# Fitting a nanobody to a HigA antidote protein

A surface that mixes oily and charged side chains poses a chemical problem: a binder must cover the hydrophobic groups without stripping water from charges it cannot pair. The target here was a HigA-family addiction module antidote protein from Bacteroidota, possibly one domain of it, and the site combined helices and loops with just such a mixture.

Target sequence: MSTYKVIGNDGRELRPAFPTHPGEVLEMELEARELKKSSFAMDLRMYPSHFSDILKGRRGISAAIALKLEKALGIDAAFWLRMQMDYDLAIERQKLVEA

Starting nanobody sequence: EVQLVESGGGLVQPGGSLRLSCAASGGTIYNSIMGWFRQAPGKEREFVAAIGEYYDYRAYADSVKGRFTISADNSKNTAYLQMNSLKPEDTAVYYCAKNRPGGGRDWGQGTLVTVSS

Computed backbone of the complex, before any changes:
């Protein structure tokens, strides 16, 4: 089993942590704004089951979804995609360690 | 899983200030989204504030905007909630939280904040 280390912006070693899926931030934003999940999903023209999967981390945020979120919430699409990229890489790196 | 320990709660008069701390162990909080929640007696737990230091992300509930400030000190692996201009309706047990991979949250044990004359 191989272990790798990641160095943070300040030069310190970052211990492996499983990053938060962007769906968790999305859930927090809905809570902060007092928006209902089902109503918001319909505003995005998204099936409630697909939206629920995003919130629970079972489905990723695509560029198309990130642009919808930018328009609806005013949070840059790049923010959502950077979080999704970090999550996807962590998942794939974990598979390499466990393989 | 990350262990979270809150501190800094207490009794304070209306208009006063408190600073809550959430010390984390078992993993770094640098690339995590950390949250503060609170629960008043007889009410559901509600969102207060969140920080994602790596992502330069901060969010606040409308009821606390302008009065509360969330921050983090990565060298101490600790998140903070500075609470100013406290009101009786801020009385609650305050919980620090971190999302688990795959769902659910790791929660601290809570710290009581009481705002009264």
């Amino acid at each position: 089993m191989s272990t790798y280390k990641v160095i943070g912006n300040d030069g310190r070693e970052l211990r492996p942590a499983f990053p938060t899926h962007p769906g968790e931030v999305l859930e927090m934003e809905l809570e902060a704004r007092e928006l209902k999940k089902s109503s918001f999903a319909m505003d995005l023209r998204m099936y409630p089951s697909h939206f629920s999967d995003i919130l629970k981390g079972r489905r990723g945020i695509s560029a198309a979804i990130a642009l919808k979120l930018e328009k609806a919430l005013g949070i840059d699409a790049a923010f959502w995609l950077r979080m999704q990229m970090d999550y996807d890489l962590a998942i794939e790196r974990q598979k390499l360690v466990e393989a | 899983e990350v262990q979270l320990v809150e501190s800094g709660g207490g009794l304070v008069q209306p208009g006063g200030s408190l600073r809550l701390s959430c010390a984390a162990s078992g993993g770094t909080i640098y690339n995590s989204i950390m949250g503060w929640f609170r629960q008043a007696p007889g009410k559901e737990r509600e969102f207060v504030a969140a920080i994602g230091e790596y992502y330069d992300y901060r969010a606040y509930a409308d009821s606390v905007k302008g009065r509360f400030t969330i921050s983090a000190d990565n060298s101490k692996n600790t998140a903070y909630l500075q609470m100013n201009s406290l009101k009786p309706e801020d009385t609650a047990v305050y919980y620090c939280a971190k999302n688990r991979p795959g769902g659910g949250r790791d929660w601290g044990q809570g710290t009581l904040v009481t705002v009264s004359s």

All structures and binding outcomes here were computer predictions, not measurements. Residues are numbered sequentially along each chain, without an antibody numbering scheme. Every mutation was made in the binder, on the best design so far.

## 1. Gly102Gln

Gly102, in CDR3, only grazed the target's Lys56. Given Gly102Gln, predicted binding was essentially unaltered, and the mutation was not kept. The glutamine found no steady partner, so its polar side chain apparently added nothing.

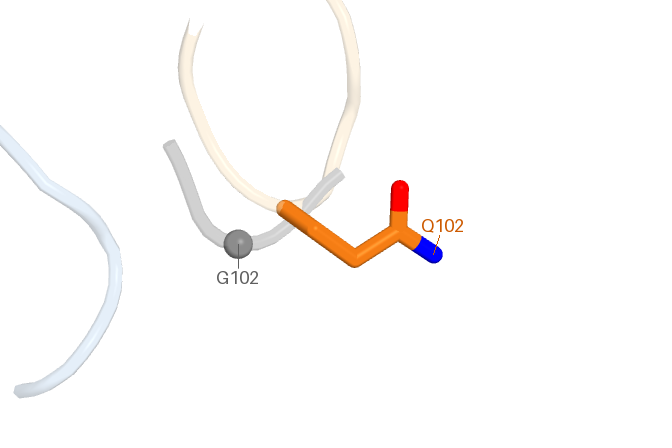
Close-up of Gly102Gln, with the old side chain gray and the new one orange; target residues, blue in these views, are too distant to appear here. In every panel, a dashed line is a polar contact in that particular model; the description keeps to bonds found in a majority of the models.

## 2. Pro101Glu

Pro101, also in CDR3, rested against the target's Phe18. Pro101Glu brought no real predicted change, and proline stayed. Glutamate scarcely reached Phe18, suggesting that this contact contributed little.

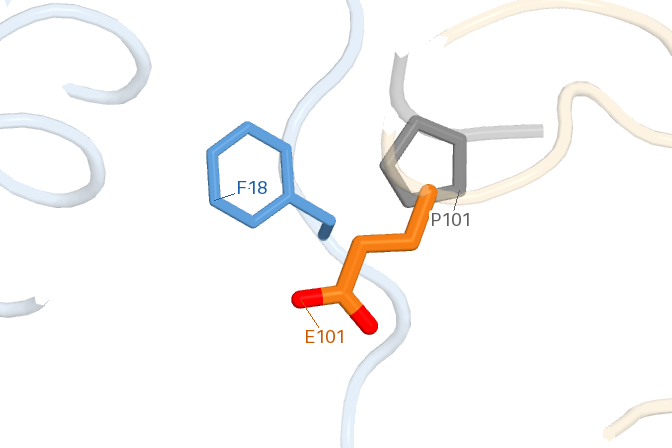
Pro101Glu beside target Phe18, with the old binder laid onto the new pose.

## 3. Asn31Ser

Asn31, in CDR1, brushed the target's Ala17 and Pro19. Benchmarked against the best design so far, Asn31Ser ranked about equally for predicted binding and was set aside. Serine hydrogen-bonded to the backbone of Ala17, and binder Thr28 gained packing there. An exposed hydrogen bond may merely replace one with water.

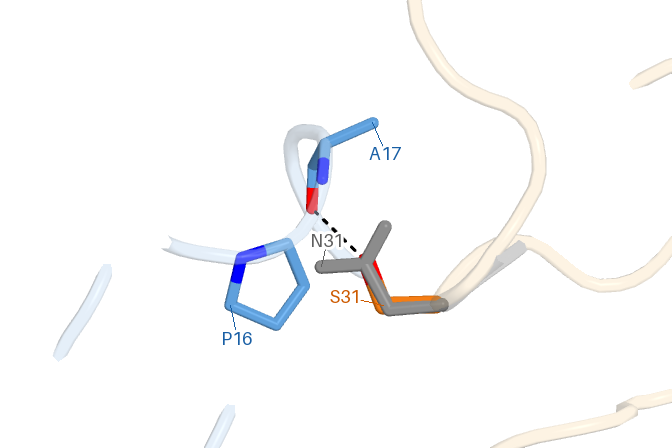
Asn31Ser near target Pro16 and Ala17.

## 4. Tyr30His

Tyr30, in CDR1, had no steady target contact. With Tyr30His, the model expected much the same binding, so tyrosine remained. Histidine skimmed the target's Met1, Ser2 and Tyr4, while binder Thr28 gained a backbone-to-backbone hydrogen bond with target Arg15. These contacts were probably too peripheral to matter.

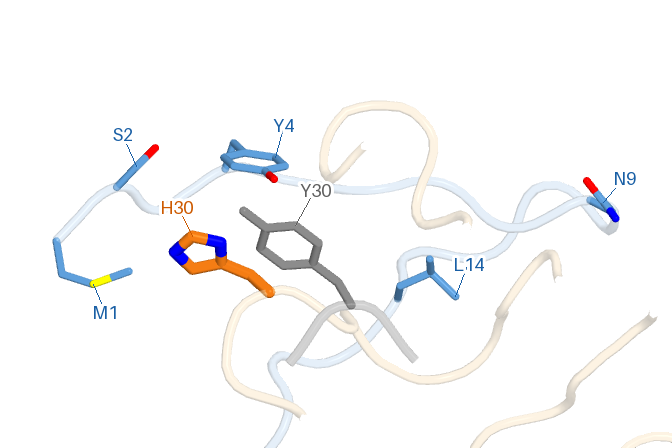
Tyr30His near target Met1, Ser2, Tyr4, Asn9 and Leu14.

## 5. Tyr57Lys and Pro101Ser

Tyr57, in CDR2, lay against the target's Val25, Glu29 and Phe79 and hydrogen-bonded to Glu29; Pro101 touched target Phe18. The pair produced a large predicted regression and was discarded. The model could not place the variant reliably. Since position 101 had tolerated glutamate, losing the tyrosine was the likelier cause, though this step did not isolate it.

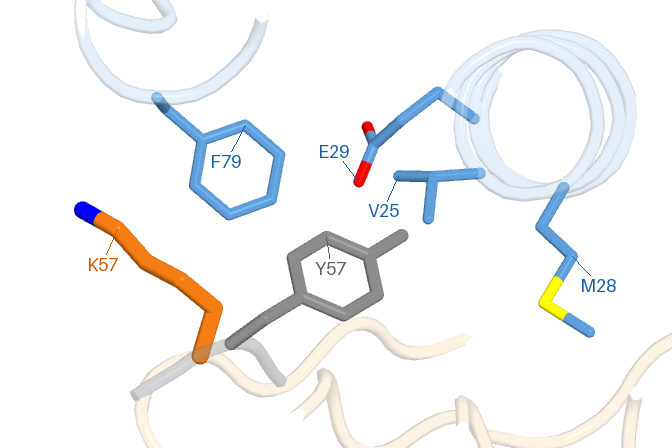
Tyr57Lys laid onto the earlier pose, with target Val25, Met28, Glu29 and Phe79.

## 6. Ile33Leu and Tyr55Asn

Ile33, in CDR1, touched the target's Thr20, Val25 and Met28. Tyr55, in CDR2, covered target Phe79 and Met83 and hydrogen-bonded to Asp86. The double variant ranked higher for predicted binding and became the best design so far.

Leu33 now met Glu24, Val25 and Met28, while Asn55 retained Phe79 and Met83 but lacked the bond to Asp86. Binder Asn99 and Pro101 lost their packing on target Glu24 and Phe18, respectively. Leucine, which branches farther from the backbone than isoleucine, may have fitted the helix better, but neither mutation could be credited alone.

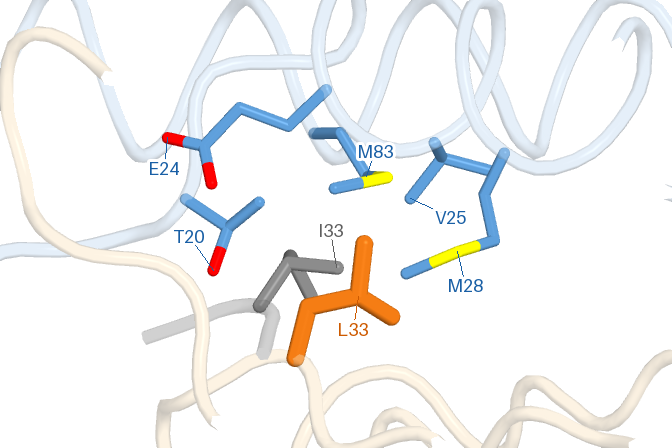
Ile33Leu among target Thr20, Glu24, Val25, Met28 and Met83.

## 7. Gly52Leu

Gly52, in CDR2, made no lasting contact. Given Gly52Leu, the model expected improved binding, and leucine was carried forward. It settled against the target's Thr20, probably filling space that glycine had left empty. The gain came although binder Asn31 lost contact with target Pro16, and binder Phe47 with target Glu31.

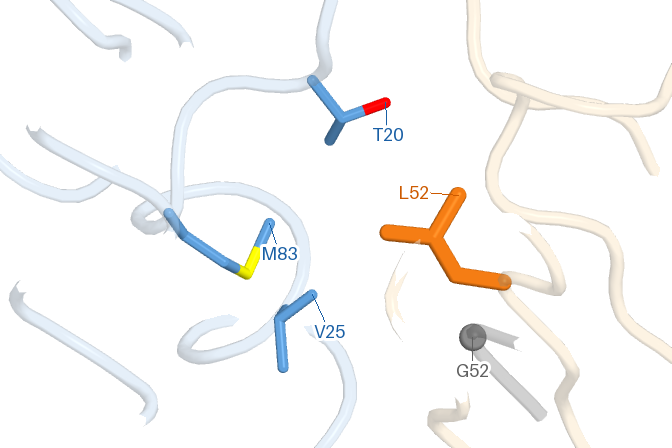
Gly52Leu with target Thr20, Val25 and Met83.

## 8. Leu33Val

In the updated design, Leu33 lay against the target's Glu24 and Met28. Leu33Val was a predicted regression and was dropped. Valine reached only Met28, although binder Phe47 regained target Glu31. One carbon shorter, valine probably underfilled the space.

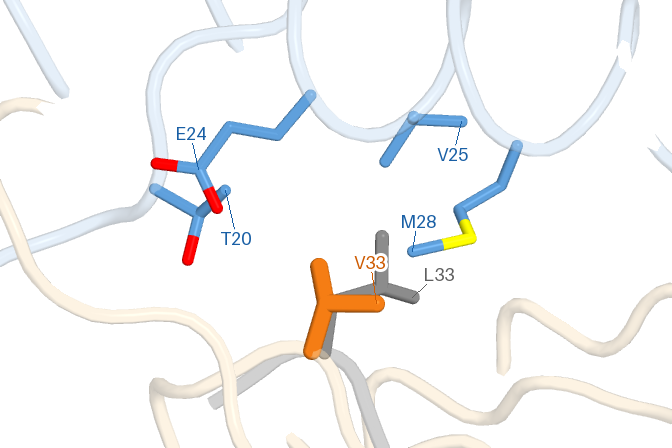
Leu33Val facing target Thr20, Glu24, Val25 and Met28.

## 9. Leu33Phe

The same leucine, touching target Glu24 and Met28, was next replaced with phenylalanine. This variant ranked far lower for predicted binding and was rejected. The ring touched Glu24, Val25 and Met28, so lost contacts did not explain the result. A broad, rigid ring may have fitted awkwardly.

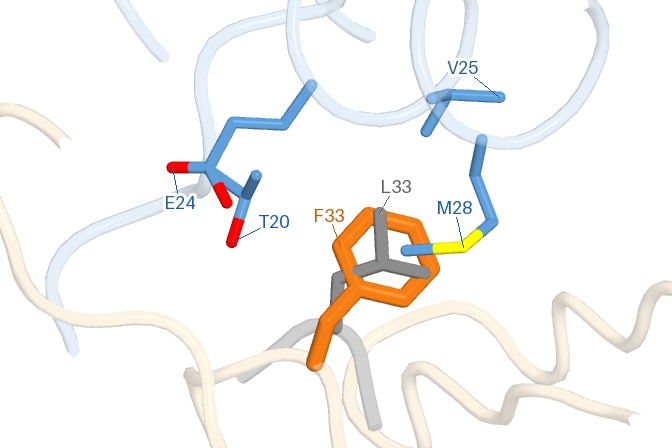
Leu33Phe facing target Thr20, Glu24, Val25 and Met28.

## 10. Leu33Tyr

Tyrosine then took Leu33's place against target Glu24 and Met28. The model expected greatly diminished binding, and leucine stayed. Tyr33 held only Met28; binder Thr28 also lost its packing on target Pro16, and binder Tyr57 on target Glu29. Together, the variants suggested room for a medium-sized aliphatic side chain but not an aromatic one.

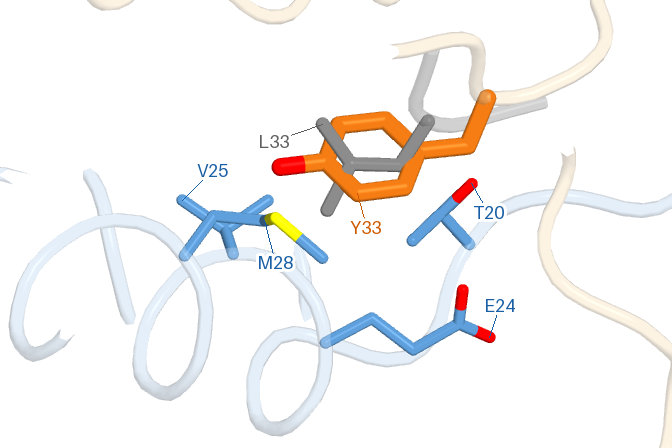
Leu33Tyr facing target Thr20, Glu24, Val25 and Met28.

## 11. Thr28Ser and Tyr57Arg

Thr28, in CDR1, rested on the target's Pro16 and Ala17, while Tyr57 spanned target Val25, Glu29 and Phe79, hydrogen-bonding to Glu29. The pair gave a large predicted regression and was not kept. No dependable pose emerged. As in step 5, a positive charge near Glu29 seemed a poor substitute for tyrosine, but the accompanying mutation left the cause uncertain.

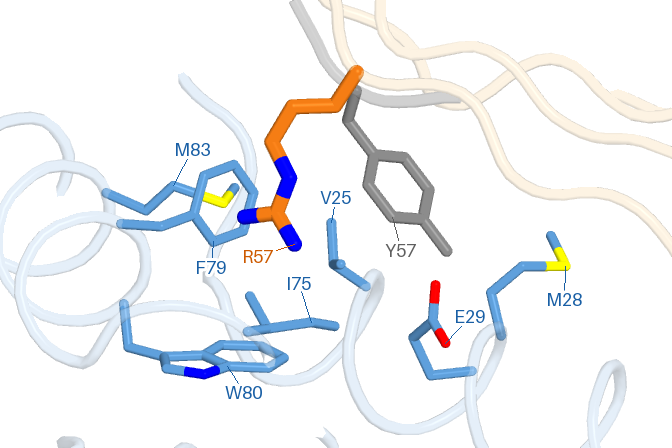
Tyr57Arg laid onto the earlier pose, among target residues including Val25, Met28, Glu29 and Phe79.

## 12. Arg105Trp

Arg105, in CDR3, formed a salt bridge with the target's Glu31. Arg105Trp ranked far below the best design so far in predicted binding and was discarded. Tryptophan leaned on target Met28 and the pose shifted, costing binder Leu52 its packing on target Thr20 and binder Tyr57 its packing on target Glu29. The ring probably disturbed the fit besides removing the charge pair.

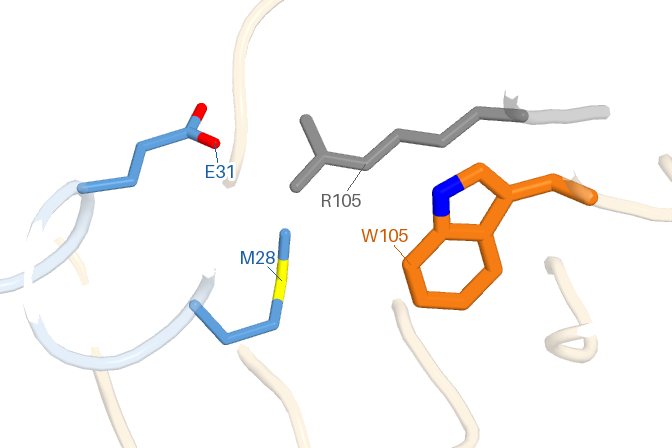
Arg105Trp beside target Met28 and Glu31.

## 13. Arg105Thr

Here a small, neutral residue replaced the arginine paired with target Glu31. Given Arg105Thr, predicted binding was diminished, and arginine was retained. Threonine made no steady contact, though binder Phe47 gained packing on Glu31. This milder loss suggested that the salt bridge mattered in itself and that tryptophan's bulk had added a further penalty.

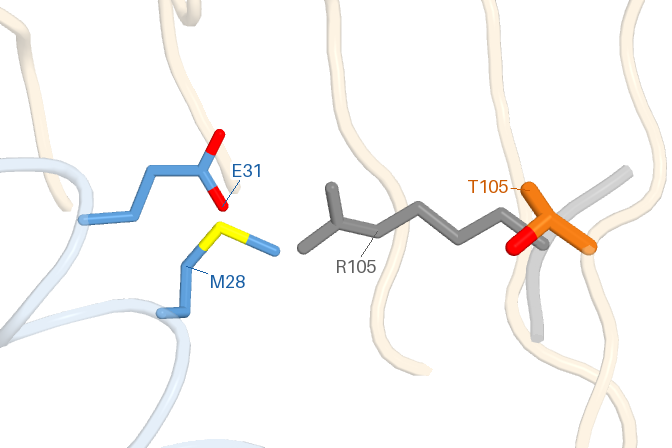
Arg105Thr beside target Met28 and Glu31.

## 14. Glu53Ile

Glu53, in CDR2, had no consistent partner on the target. Glu53Ile brought no appreciable predicted change and was not adopted. Isoleucine found no partner either, and a hydrophobic side chain presumably offers little with nothing to cover.

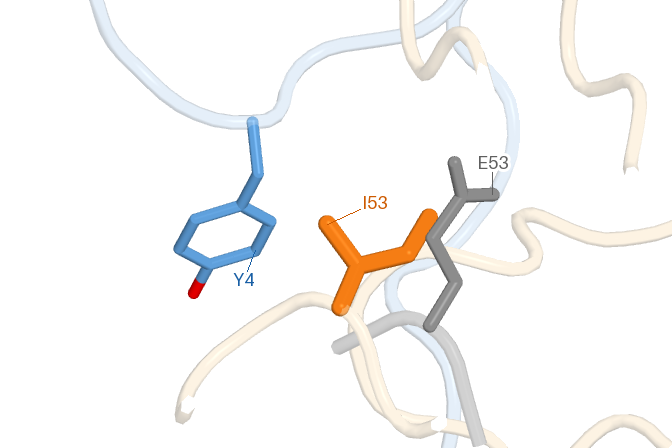
Glu53Ile near target Tyr4.

## 15. Tyr57Phe

This mutation removed only the hydroxyl of Tyr57, which touched target Val25, Glu29 and Phe79 and hydrogen-bonded to Glu29. The variant ranked far lower for predicted binding, so tyrosine stayed. Phenylalanine kept Val25 and Phe79 but lost Glu29 entirely. The hydroxyl thus appeared crucial, perhaps because it satisfied a carboxylate partly shielded from water. The lysine and arginine variants were consistent with a need for both ring and hydroxyl.

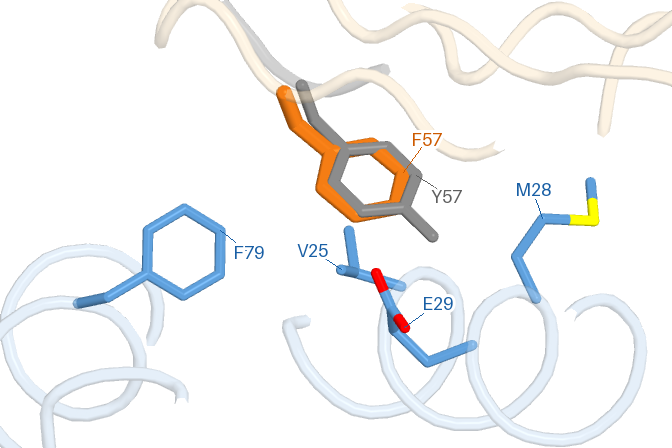
Tyr57Phe with target Val25, Met28, Glu29 and Phe79.

## 16. Ala50Ile and Leu52Pro

In CDR2, Ala50 touched the target's Met28 and Leu52 its Thr20. Given both mutations, the model expected far weaker binding, and neither was kept. The variant had no reliable pose. Isoleucine may have crowded Met28, or proline may have distorted the loop; the effects could not be separated.

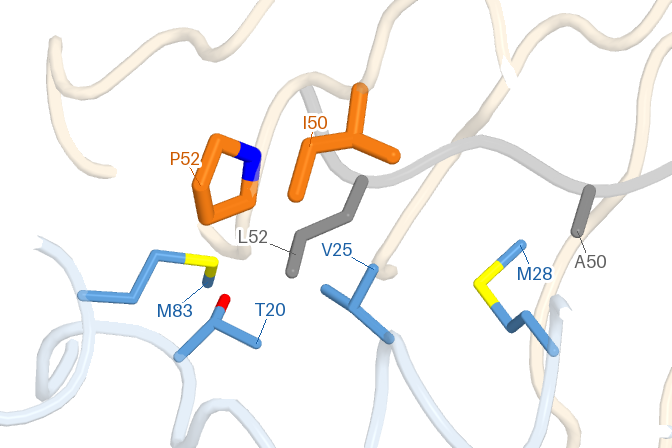
Leu52Pro and Ala50Ile with target Thr20, Val25, Met28 and Met83.

## 17. Asn55Tyr

Asn55 lay against the target's Phe79 and Met83, and this mutation restored the starting residue. Asn55Tyr was a predicted improvement and was kept. Tyrosine covered Phe79, Arg82 and Met83 and recovered the hydrogen bond to Asp86, while binder Leu52 gained contact with Met83. Its reach probably let it serve both the oily patch and the acid. In hindsight, Leu33 was the likely source of the gain in step 6, although position 52 had changed since.

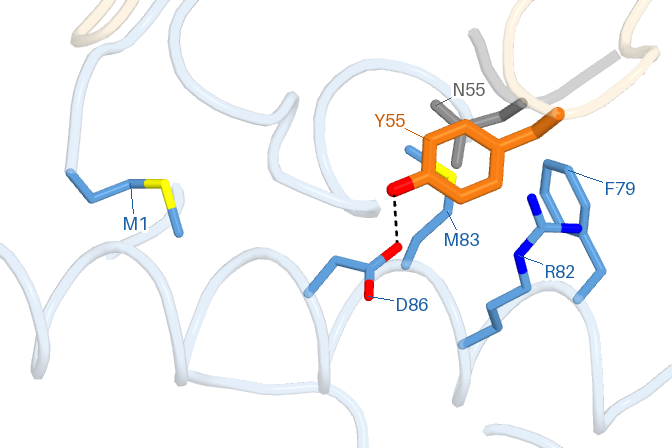
Asn55Tyr with target Met1, Phe79, Arg82, Met83 and Asp86.

## What this target wants from a binder

The best design overall came from step 17 and differed from the start only by Ile33Leu and Gly52Leu. Its predicted binding was far better, and its interface was modelled with confidence.

Final nanobody sequence: EVQLVESGGGLVQPGGSLRLSCAASGGTIYNSLMGWFRQAPGKEREFVAAILEYYDYRAYADSVKGRFTISADNSKNTAYLQMNSLKPEDTAVYYCAKNRPGGGRDWGQGTLVTVSS

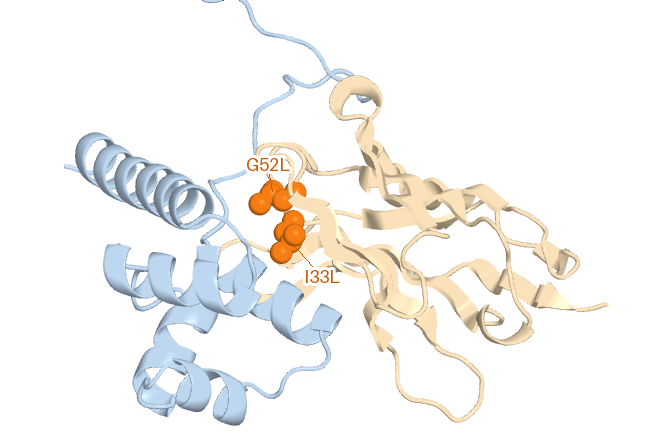
The final complex, with the target pale blue, the binder pale orange and side chains that differ from the start shown as orange spheres.

The predictions favored a closely fitted hydrophobic center: binder Leu33 against target Glu24, Val25 and Met28, and binder Leu52 against target Thr20 and Met83. Binder Phe47 and Ala50 also touched Met28, though neither was tested alone.

Around that center, they favored partners for the target's acids. Binder Tyr57 and Tyr55 each laid a ring on Phe79 and offered a hydroxyl, to Glu29 and Asp86 respectively, while binder Arg105 paired with Glu31. Binder Asn99 hydrogen-bonded to Glu24 but was never varied.

The single mutations tried at binder positions 30, 31, 53, 101 and 102 made little predicted difference. The changes to avoid, according to the predictions, were shrinking Leu33 or making it aromatic, replacing Tyr57 even with phenylalanine, removing the charge at 105, especially for a bulky ring, and combining isoleucine at 50 with proline at 52.